Binding the helical face of a Nocardia WXG100 protein with a nanobody

This site asks a binder to cover a helical surface rich in carboxylates and other polar groups, and to repay the cost of stripping water from them. Among these groups lie glycines, which leave the backbone exposed, and a few hydrophobic side chains. The target is a WXG100 family type VII secretion target from Nocardia, and the binder is a nanobody. All structures and binding effects described here are computed, and none has been measured.

Target sequence: MVDRVEVDPDQLERASVVTQELSDSVQGVGDRLRSRLEGLEDESNGQPWGDDTFGSKFVNGEDNNGYGTSKPNLLDGVDGISGTFNSFAVGQRDAVNELRSMDEQF

Starting nanobody: QVQLVESGGALVQPGGSLRLSCAASGFKVSRYYMRWYRQAPGKEREWVAGMNPDKDTTSYEDSVKGRFTISRDDARNTVYLQMNSLKPEDTAVYYCNVIMDGAYWGQGTQVTVSS

Folding the sequences together gives this model.
């Protein structure tokens, strides 16, 4: 039985790369979604929903809960998730450095 | 302690240019996604631009593509937003943002584009 901490620094470093890749993938989803929505909006001169009663309800909803509010809130949420994975990857890399420093002292 | 301080906001005429700065302390800007947001009066805050940690990937909200450029200076630990060809609809308070153990925001800097 080896005298090791439960976390192997090399495996943790590989995990940090995967975590950062997840962060980048989530950001890519947000970027692609924004580009697709902008394309649809441009095809309709910015108003694919129209300027009648139905279009107004789609954009504004009943209590500012329509598309005009939900789109930025969803995209902000994607930024939050992407940033959280990025911060996790930073923490994993910091832990790797600390573990390797401790091993060098012995 | 994490701190973000924006500066460079001003009153400018349409077609003008500004460079905003976000001076960071308590962390290295090169290690985190750094983002600019803006909030116009009476509107929801909206994302403007982002830069991933490795510098090679930047992204922009469609209405600012080709006009705004996010960049950073790692030696000064500062993120920039170069804004060219400014329009009245760019009028807003601009914030920089980082997400670590929570979301951190600066105080914001006011940009006003008016004749």
């Amino acid at each position: 039985m080896v005298d090791r901490v439960e976390v192997d620094p090399d495996q943790l470093e590989r995990a940090s790369v995967v975590t950062q890749e997840l962060s980048d993938s989530v950001q890519g989803v947000g970027d692609r979604l924004r580009s697709r929505l902008e394309g649809l909006e441009d095809e309709s001169n910015g108003q694919p929903w129209g300027d009648d009663t139905f279009g107004s309800k789609f954009v504004n909803g009943e209590d500012n809960n329509g598309y005009g509010t939900s789109k930025p809130n969803l995209l902000d949420g994607v930024d939050g998730i992407s940033g959280t994975f990025n911060s996790f990857a930073v923490g994993q890399r910091d832990a790797v450095n600390e573990l390797r420093s401790m091993d060098e002292q012995f | 302690q994490v701190q973000l301080v924006e500066s460079g906001g001003a009153l400018v005429q349409p077609g003008g240019s500004l460079r905003l700065s976000c001076a960071a302390s308590g962390f290295k800007v090169s290690r985190y996604y750094m983002r600019w947001y803006r909030q116009a009066p009476g509107k929801e805050r909206e994302w403007v631009a982002g830069m991933n940690p490795d510098k090679d990937t930047t992204s922009y909200e469609d209405s600012v593509k080709g006009r705004f450029t996010i960049s950073r200076d790692d030696a000064r630990n500062t993120v920039y937003l170069q804004m060219n060809s400014l329009k009245p609809e760019d009028t807003a308070v601009y914030y920089c943002n980082v997400i670590m153990d929570g979301a951190y925001w600066g105080q914001g800097t006011q940009v006003t584009v008016s004749s």

Residues are numbered sequentially along each chain, without an antibody numbering scheme. In the starting model, the nanobody's CDR1 supplies most of the polar contacts, while Ile99 in CDR3 lies over the target's Gly80 and Gly83. Mutations are always in the nanobody, and each candidate is built on and compared with the working design, the best one so far.

1. R35M, in CDR1, is predicted to bind worse. Arg35 forms a salt bridge with the target's Asp79 and hydrogen bonds to its backbone and to Gln27. Methionine offers length without charge or hydrogen bond donors, which probably explains why the candidate finds no reliable binding mode. Arg35 stays.

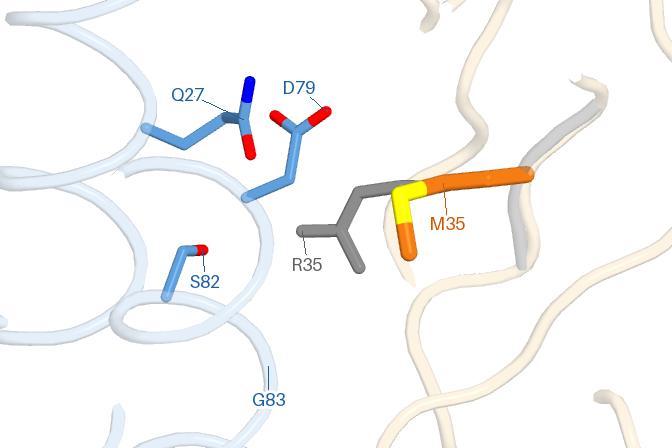
R35M overlaid on the earlier pose near Gln27 and Asp79, with the old side chain gray, the new one orange and target residues blue. Each close-up shows one of several predicted models, with close polar atoms joined by dashes; the text goes by what most predictions agree on, which may be fewer bonds.

2. R31N with R35K, both in CDR1, is also computed to be unfavorable and is dropped. Arg31 normally pairs with the target's Asp94 and rests against Val90. Asparagine gives up that charge, while lysine keeps the charge at 35 with fewer hydrogen bonding options. The placement is uncertain, and neither mutation can be singled out.

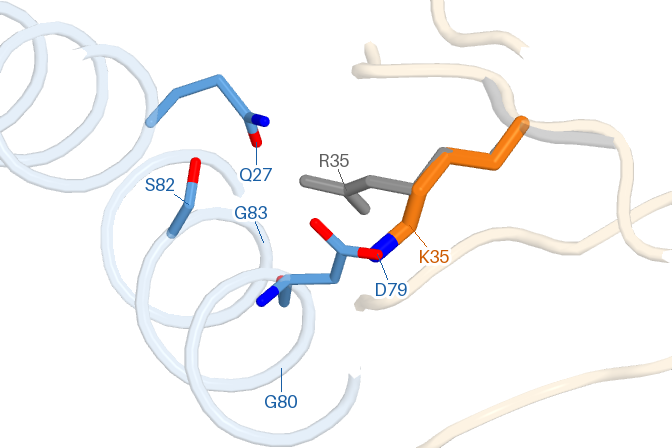
R35K overlaid on the earlier pose, beside the target's Gln27, Asp79 and Ser82.

3. N52R in CDR2 and I99Y in CDR3 are together predicted to bind more tightly. Asn52 has no persistent contact, whereas arginine reaches the target's Asp24, making a salt bridge and a backbone hydrogen bond. Tyr99 still covers Gly80 and Gly83 and extends to Asp79; a flat ring plausibly suits this exposed stretch of helix. Both enter the working design.

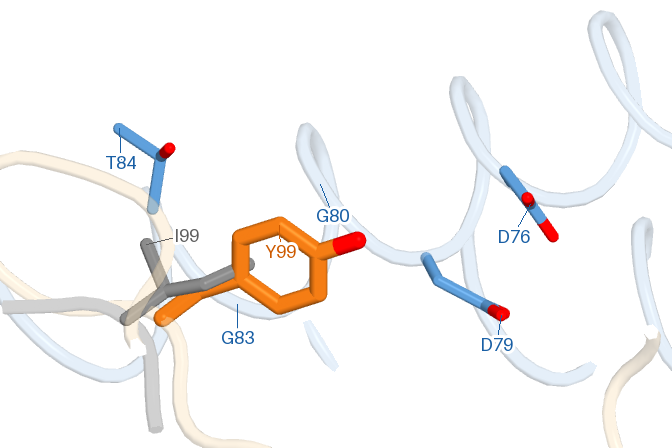
I99Y beside the target's Asp79, Gly80 and Gly83.

4. With S59P in CDR2, predicted binding weakens, so serine stays. Both residues only graze the target's Asp31, and the contacts do not explain the loss. Proline may disturb the local backbone.

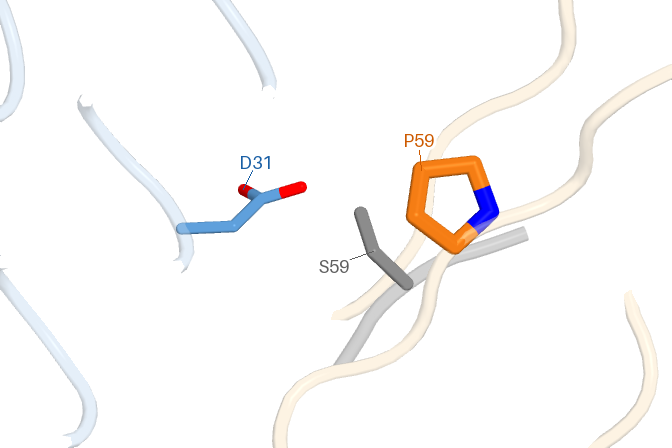
S59P near the target's Asp31.

5. D54L, in CDR2, is predicted to be tolerated, with no real change. Neither side chain engages the target consistently, so removing the charge seems to matter little here. The mutation is not retained.

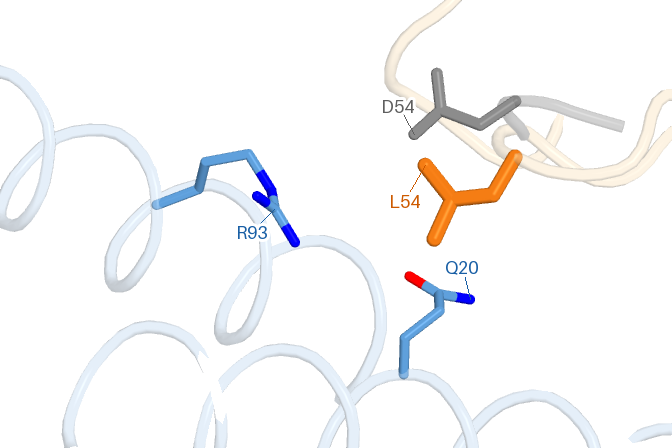
D54L with the target's Gln20 and Arg93.

6. The combination R31D, Y33F, Y99R and D101S is predicted to be severely damaging and is discarded. No dependable pose emerges. Aspartate at 31 would face the like charge of the target's Asp94, and Arg99 removes the ring from the glycines. Position 33 loses its hydroxyl, and position 101, which only brushes Ser87, loses its charge. The charge reversal at 31 is a reasonable suspect, but is not isolated.

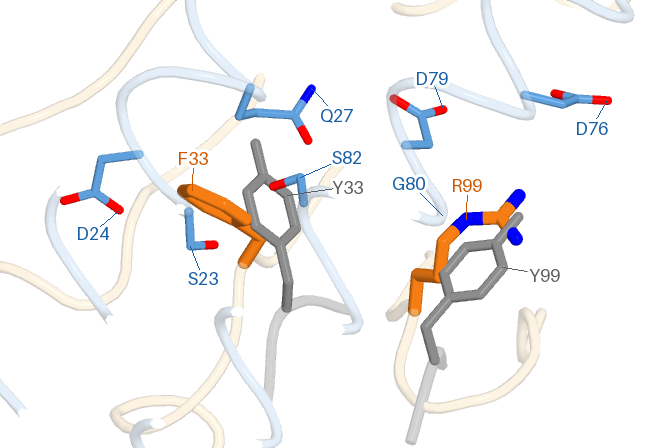
Y99R and Y33F with the target's Asp24, Gln27, Asp79 and Gly80.

7. Y33H and R35K in CDR1, with M100I and D101F in CDR3, are predicted to be advantageous. His33 preserves tyrosine's contacts with the target's Gln27 and Asn86 and adds hydrogen bonds to Ser23 and Asp24. Lys35 still holds Gln27 and Asp79, so lysine can serve here despite candidate 2. Phe101 settles against Ser87 and Phe88, with a backbone hydrogen bond to Ser87, while position 100 remains peripheral. The nanobody's Arg52 loses its salt bridge to Asp24. All four mutations are carried forward and share the credit.

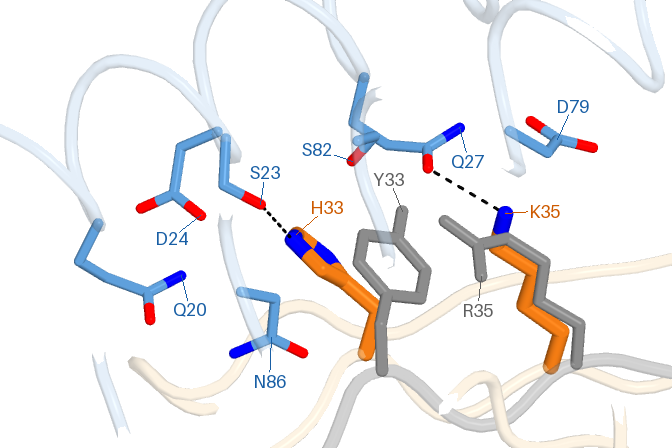
Y33H and R35K among the target's Ser23, Asp24, Gln27, Asp79 and Asn86.

8. K35G, P53Y, Y99F and F101M give a candidate predicted to bind far worse, and it is set aside. Glycine abandons the target's Asp79, Tyr53 adds bulk to CDR2 near Gln20 and Asp24, Phe99 drops a hydroxyl, and Met101 removes the ring beside Phe88. The pose becomes uncertain, as in candidate 1, which also lacks a positive charge at 35, though any of these changes could contribute.

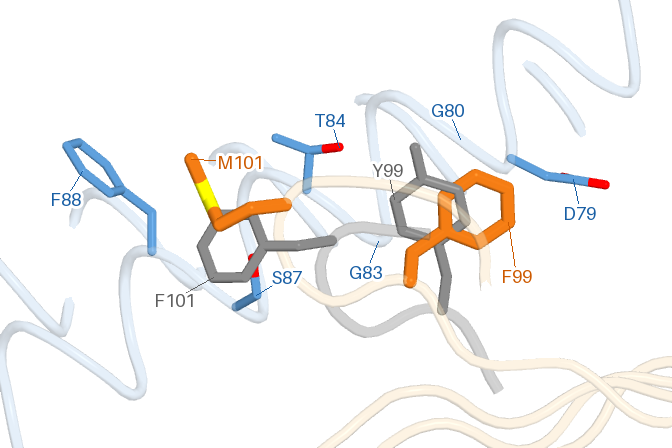
Y99F and F101M with the target's Gly80, Gly83, Ser87 and Phe88.

9. R31Y with Y99W is predicted to bind more weakly. Tyr31 packs against the target's Val90 and Arg93 but forfeits the Asp94 salt bridge. Trp99 still covers the glycines and hydrogen bonds to Thr84. The lost charge pair is the more visible cost, although tryptophan's bulk may also matter. Neither is kept.

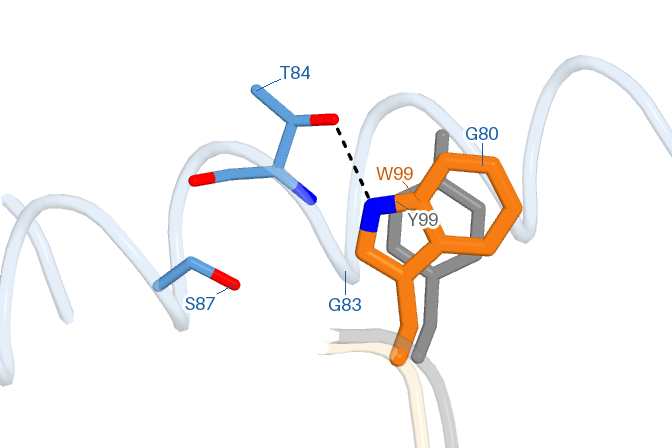
Y99W beside the target's Gly80, Gly83, Thr84 and Ser87.

10. Y99F with F101P is computed to be unfavorable and goes no further. Phe99 reproduces the tyrosine's contacts, which directs suspicion toward Pro101. It still touches the target's Ser87, but loses Phe88 and the backbone hydrogen bond, as might be expected of a residue with no amide hydrogen.

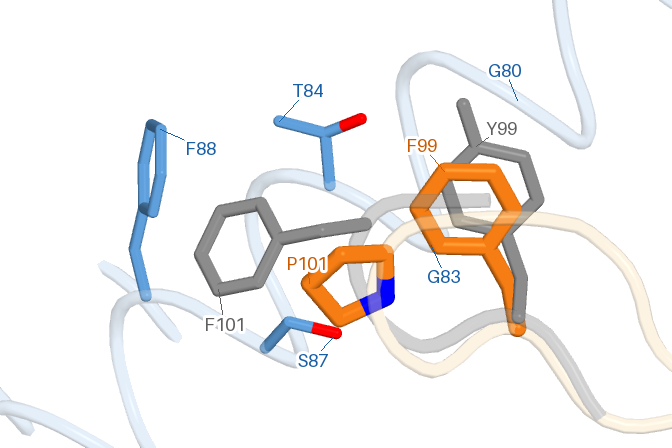
Y99F and F101P along the target's Gly83, Thr84, Ser87 and Phe88.

11. Y99H with F101Y leaves predicted binding about the same, and the working design stands. His99 covers the target's glycines but no longer packs against Thr84. Tyr101 keeps the Ser87 contacts and trades packing against Phe88 for a hydrogen bond to its backbone. Both positions appear to accept more than one kind of ring.

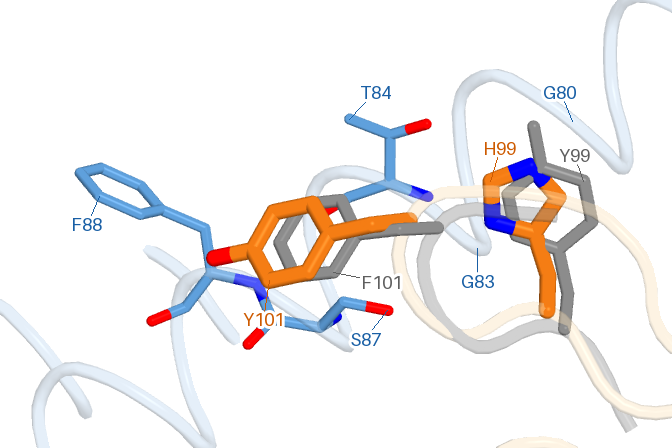
Y99H and F101Y with the target's Gly80, Gly83, Ser87 and Phe88.

12. R52V is predicted to be tolerated, without gain, so arginine remains. By now Arg52 packs against the target's Asp24 and forms a salt bridge with Asp31. Valine keeps only the packing, suggesting that this salt bridge contributes little overall.

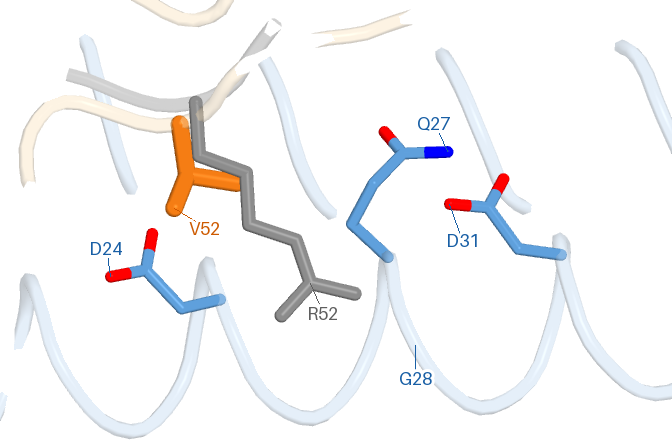
R52V near the target's Asp24 and Asp31.

13. D54L with D56G, both in CDR2, is predicted to bind better, and both are adopted. Leu54 only skims the target's Gln20, and position 56 has no lasting contact before or after. In the framework, Trp47 gains packing against the target's Asp31, and Asp62 moves away from the like charge of Asp42. Less negative charge near an acidic target, or a more flexible loop, could be responsible. D54L alone was neutral in an earlier background, so the gain may depend on Gly56.

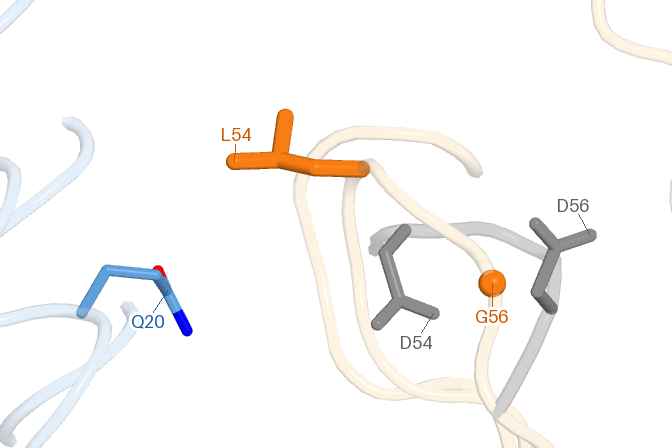
D54L and D56G with the target's Gln20.

14. H33N with R52N is predicted to bind much more weakly and is rejected. Asn33 hydrogen bonds to the target's Gln20, Ser23 and Ser82, but lacks histidine's packing against Asp24 and Gln27. Asn52 loses the Asp31 salt bridge. Since valine also loses that bridge without penalty, the missing ring at 33 is the likelier cause.

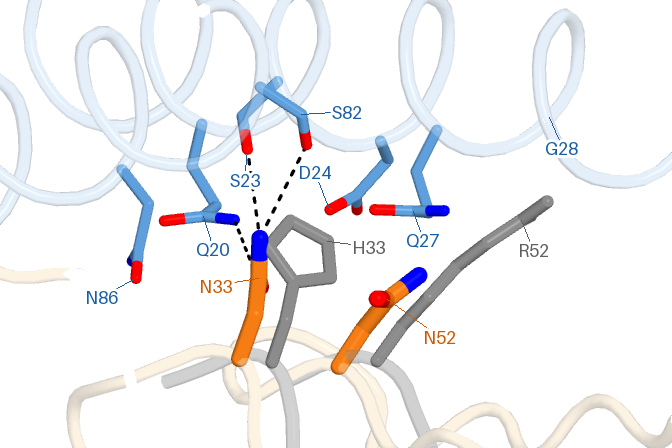
H33N and R52N among the target's Gln20, Ser23, Asp24, Gln27 and Ser82.

15. For H33N, K35R, R52Q and Y99F, the prediction is far worse binding, and none is retained. Arg35 maintains the bridge to the target's Asp79, Phe99 covers the glycines, and Gln52 contacts Asp24 but gives up Asp31. Asn33 again loses the ring's packing, this time along with the hydrogen bonds to Ser23 and Ser82. That strengthens the case for histidine without isolating it.

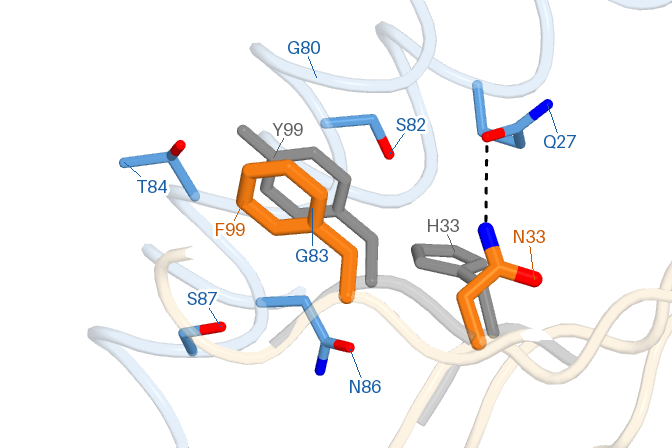
H33N and Y99F with the target's Gln27, Gly80, Gly83 and Asn86.

16. Y32S in CDR1 with F101H in CDR3 is computed to be strongly unfavorable. Ser32 no longer packs against the target's Val90, and His101 lets go of Ser87 and Phe88. The nanobody's His33 also loses hydrogen bonds to Ser82 and Asn86, suggesting a wider loosening along this helix. The larger rings stay.

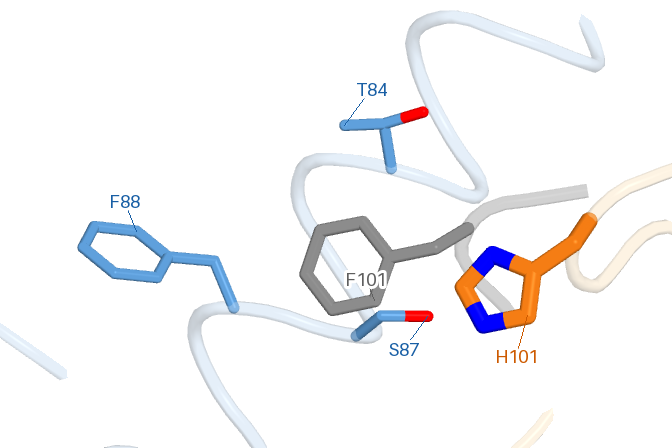
F101H near the target's Thr84, Ser87 and Phe88.

17. Y32R, H33L, L54F and Y99H are together predicted to be very damaging and are not kept. Arg32 gains hydrogen bonds to the target's Asn86 and Ser87, Phe54 packs against Gln20, and His99 shifts from Gly83 toward Asp79. Leu33, however, retains only Gln27 from histidine's network, and Phe101 loses its hydrogen bond to Ser87. A purely hydrophobic residue probably fits poorly among the polar groups around position 33.

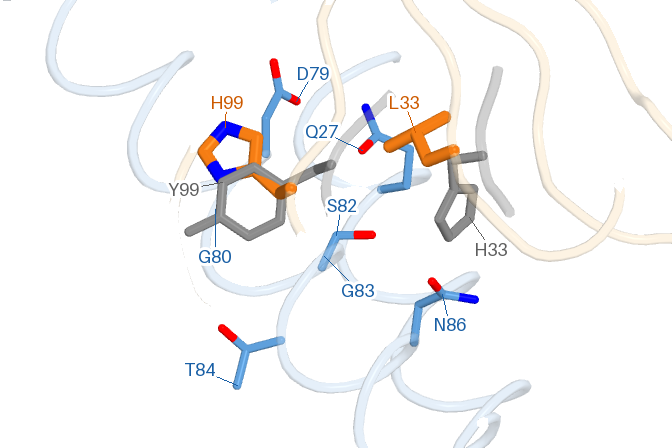
H33L and Y99H with the target's Gln27, Asp79, Gly80, Ser82 and Asn86.

18. P53V, in CDR2, is predicted to bind more tightly and is adopted. Valine keeps proline's packing against the target's Gln20 and adds a backbone hydrogen bond to Asp24, plausibly through the amide hydrogen that proline lacks. Its neighbors also settle in, Arg52 against Gln27 and Gly28, and Leu54 against Gln20.

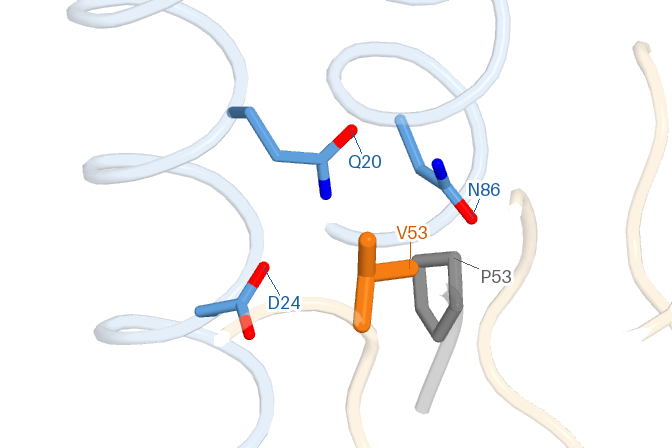
P53V beside the target's Gln20 and Asp24.

Candidate 18 is the best design overall. It carries Y33H, R35K, N52R, P53V, D54L, D56G, I99Y, M100I and D101F, has a confidently modelled interface, and is predicted to bind far better than the starting nanobody.

Final nanobody: QVQLVESGGALVQPGGSLRLSCAASGFKVSRYHMKWYRQAPGKEREWVAGMRVLKGTTSYEDSVKGRFTISRDDARNTVYLQMNSLKPEDTAVYYCNVYIFGAYWGQGTQVTVSS

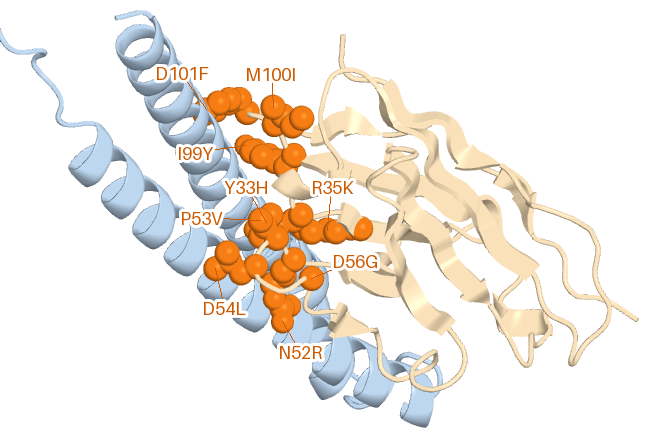
The final complex, with the target pale blue, the nanobody pale orange and side chains that differ from the start as orange spheres.

The predictions favor a binder with positive charge in specific places: lysine or arginine at 35 for the target's Asp79, and arginine at 31 for Asp94. Arginine at 52 is more dispensable. Histidine appears to suit 33 because it both packs and hydrogen bonds between the helices. Aromatic side chains are favored at 32 against Val90, at 99 over Gly80 and Gly83, and at 101, where phenylalanine or tyrosine meets Ser87 and Phe88. In CDR2, the preference is for valine at 53, with its backbone available to Asp24, and for leucine at 54 together with glycine at 56.

The predictions argue against removing the charge at 35 and against proline at 53 or 59. Less certainly, because these changes come in combinations, they disfavor losing arginine at 31, asparagine or leucine at 33, serine at 32, and proline or histidine at 101.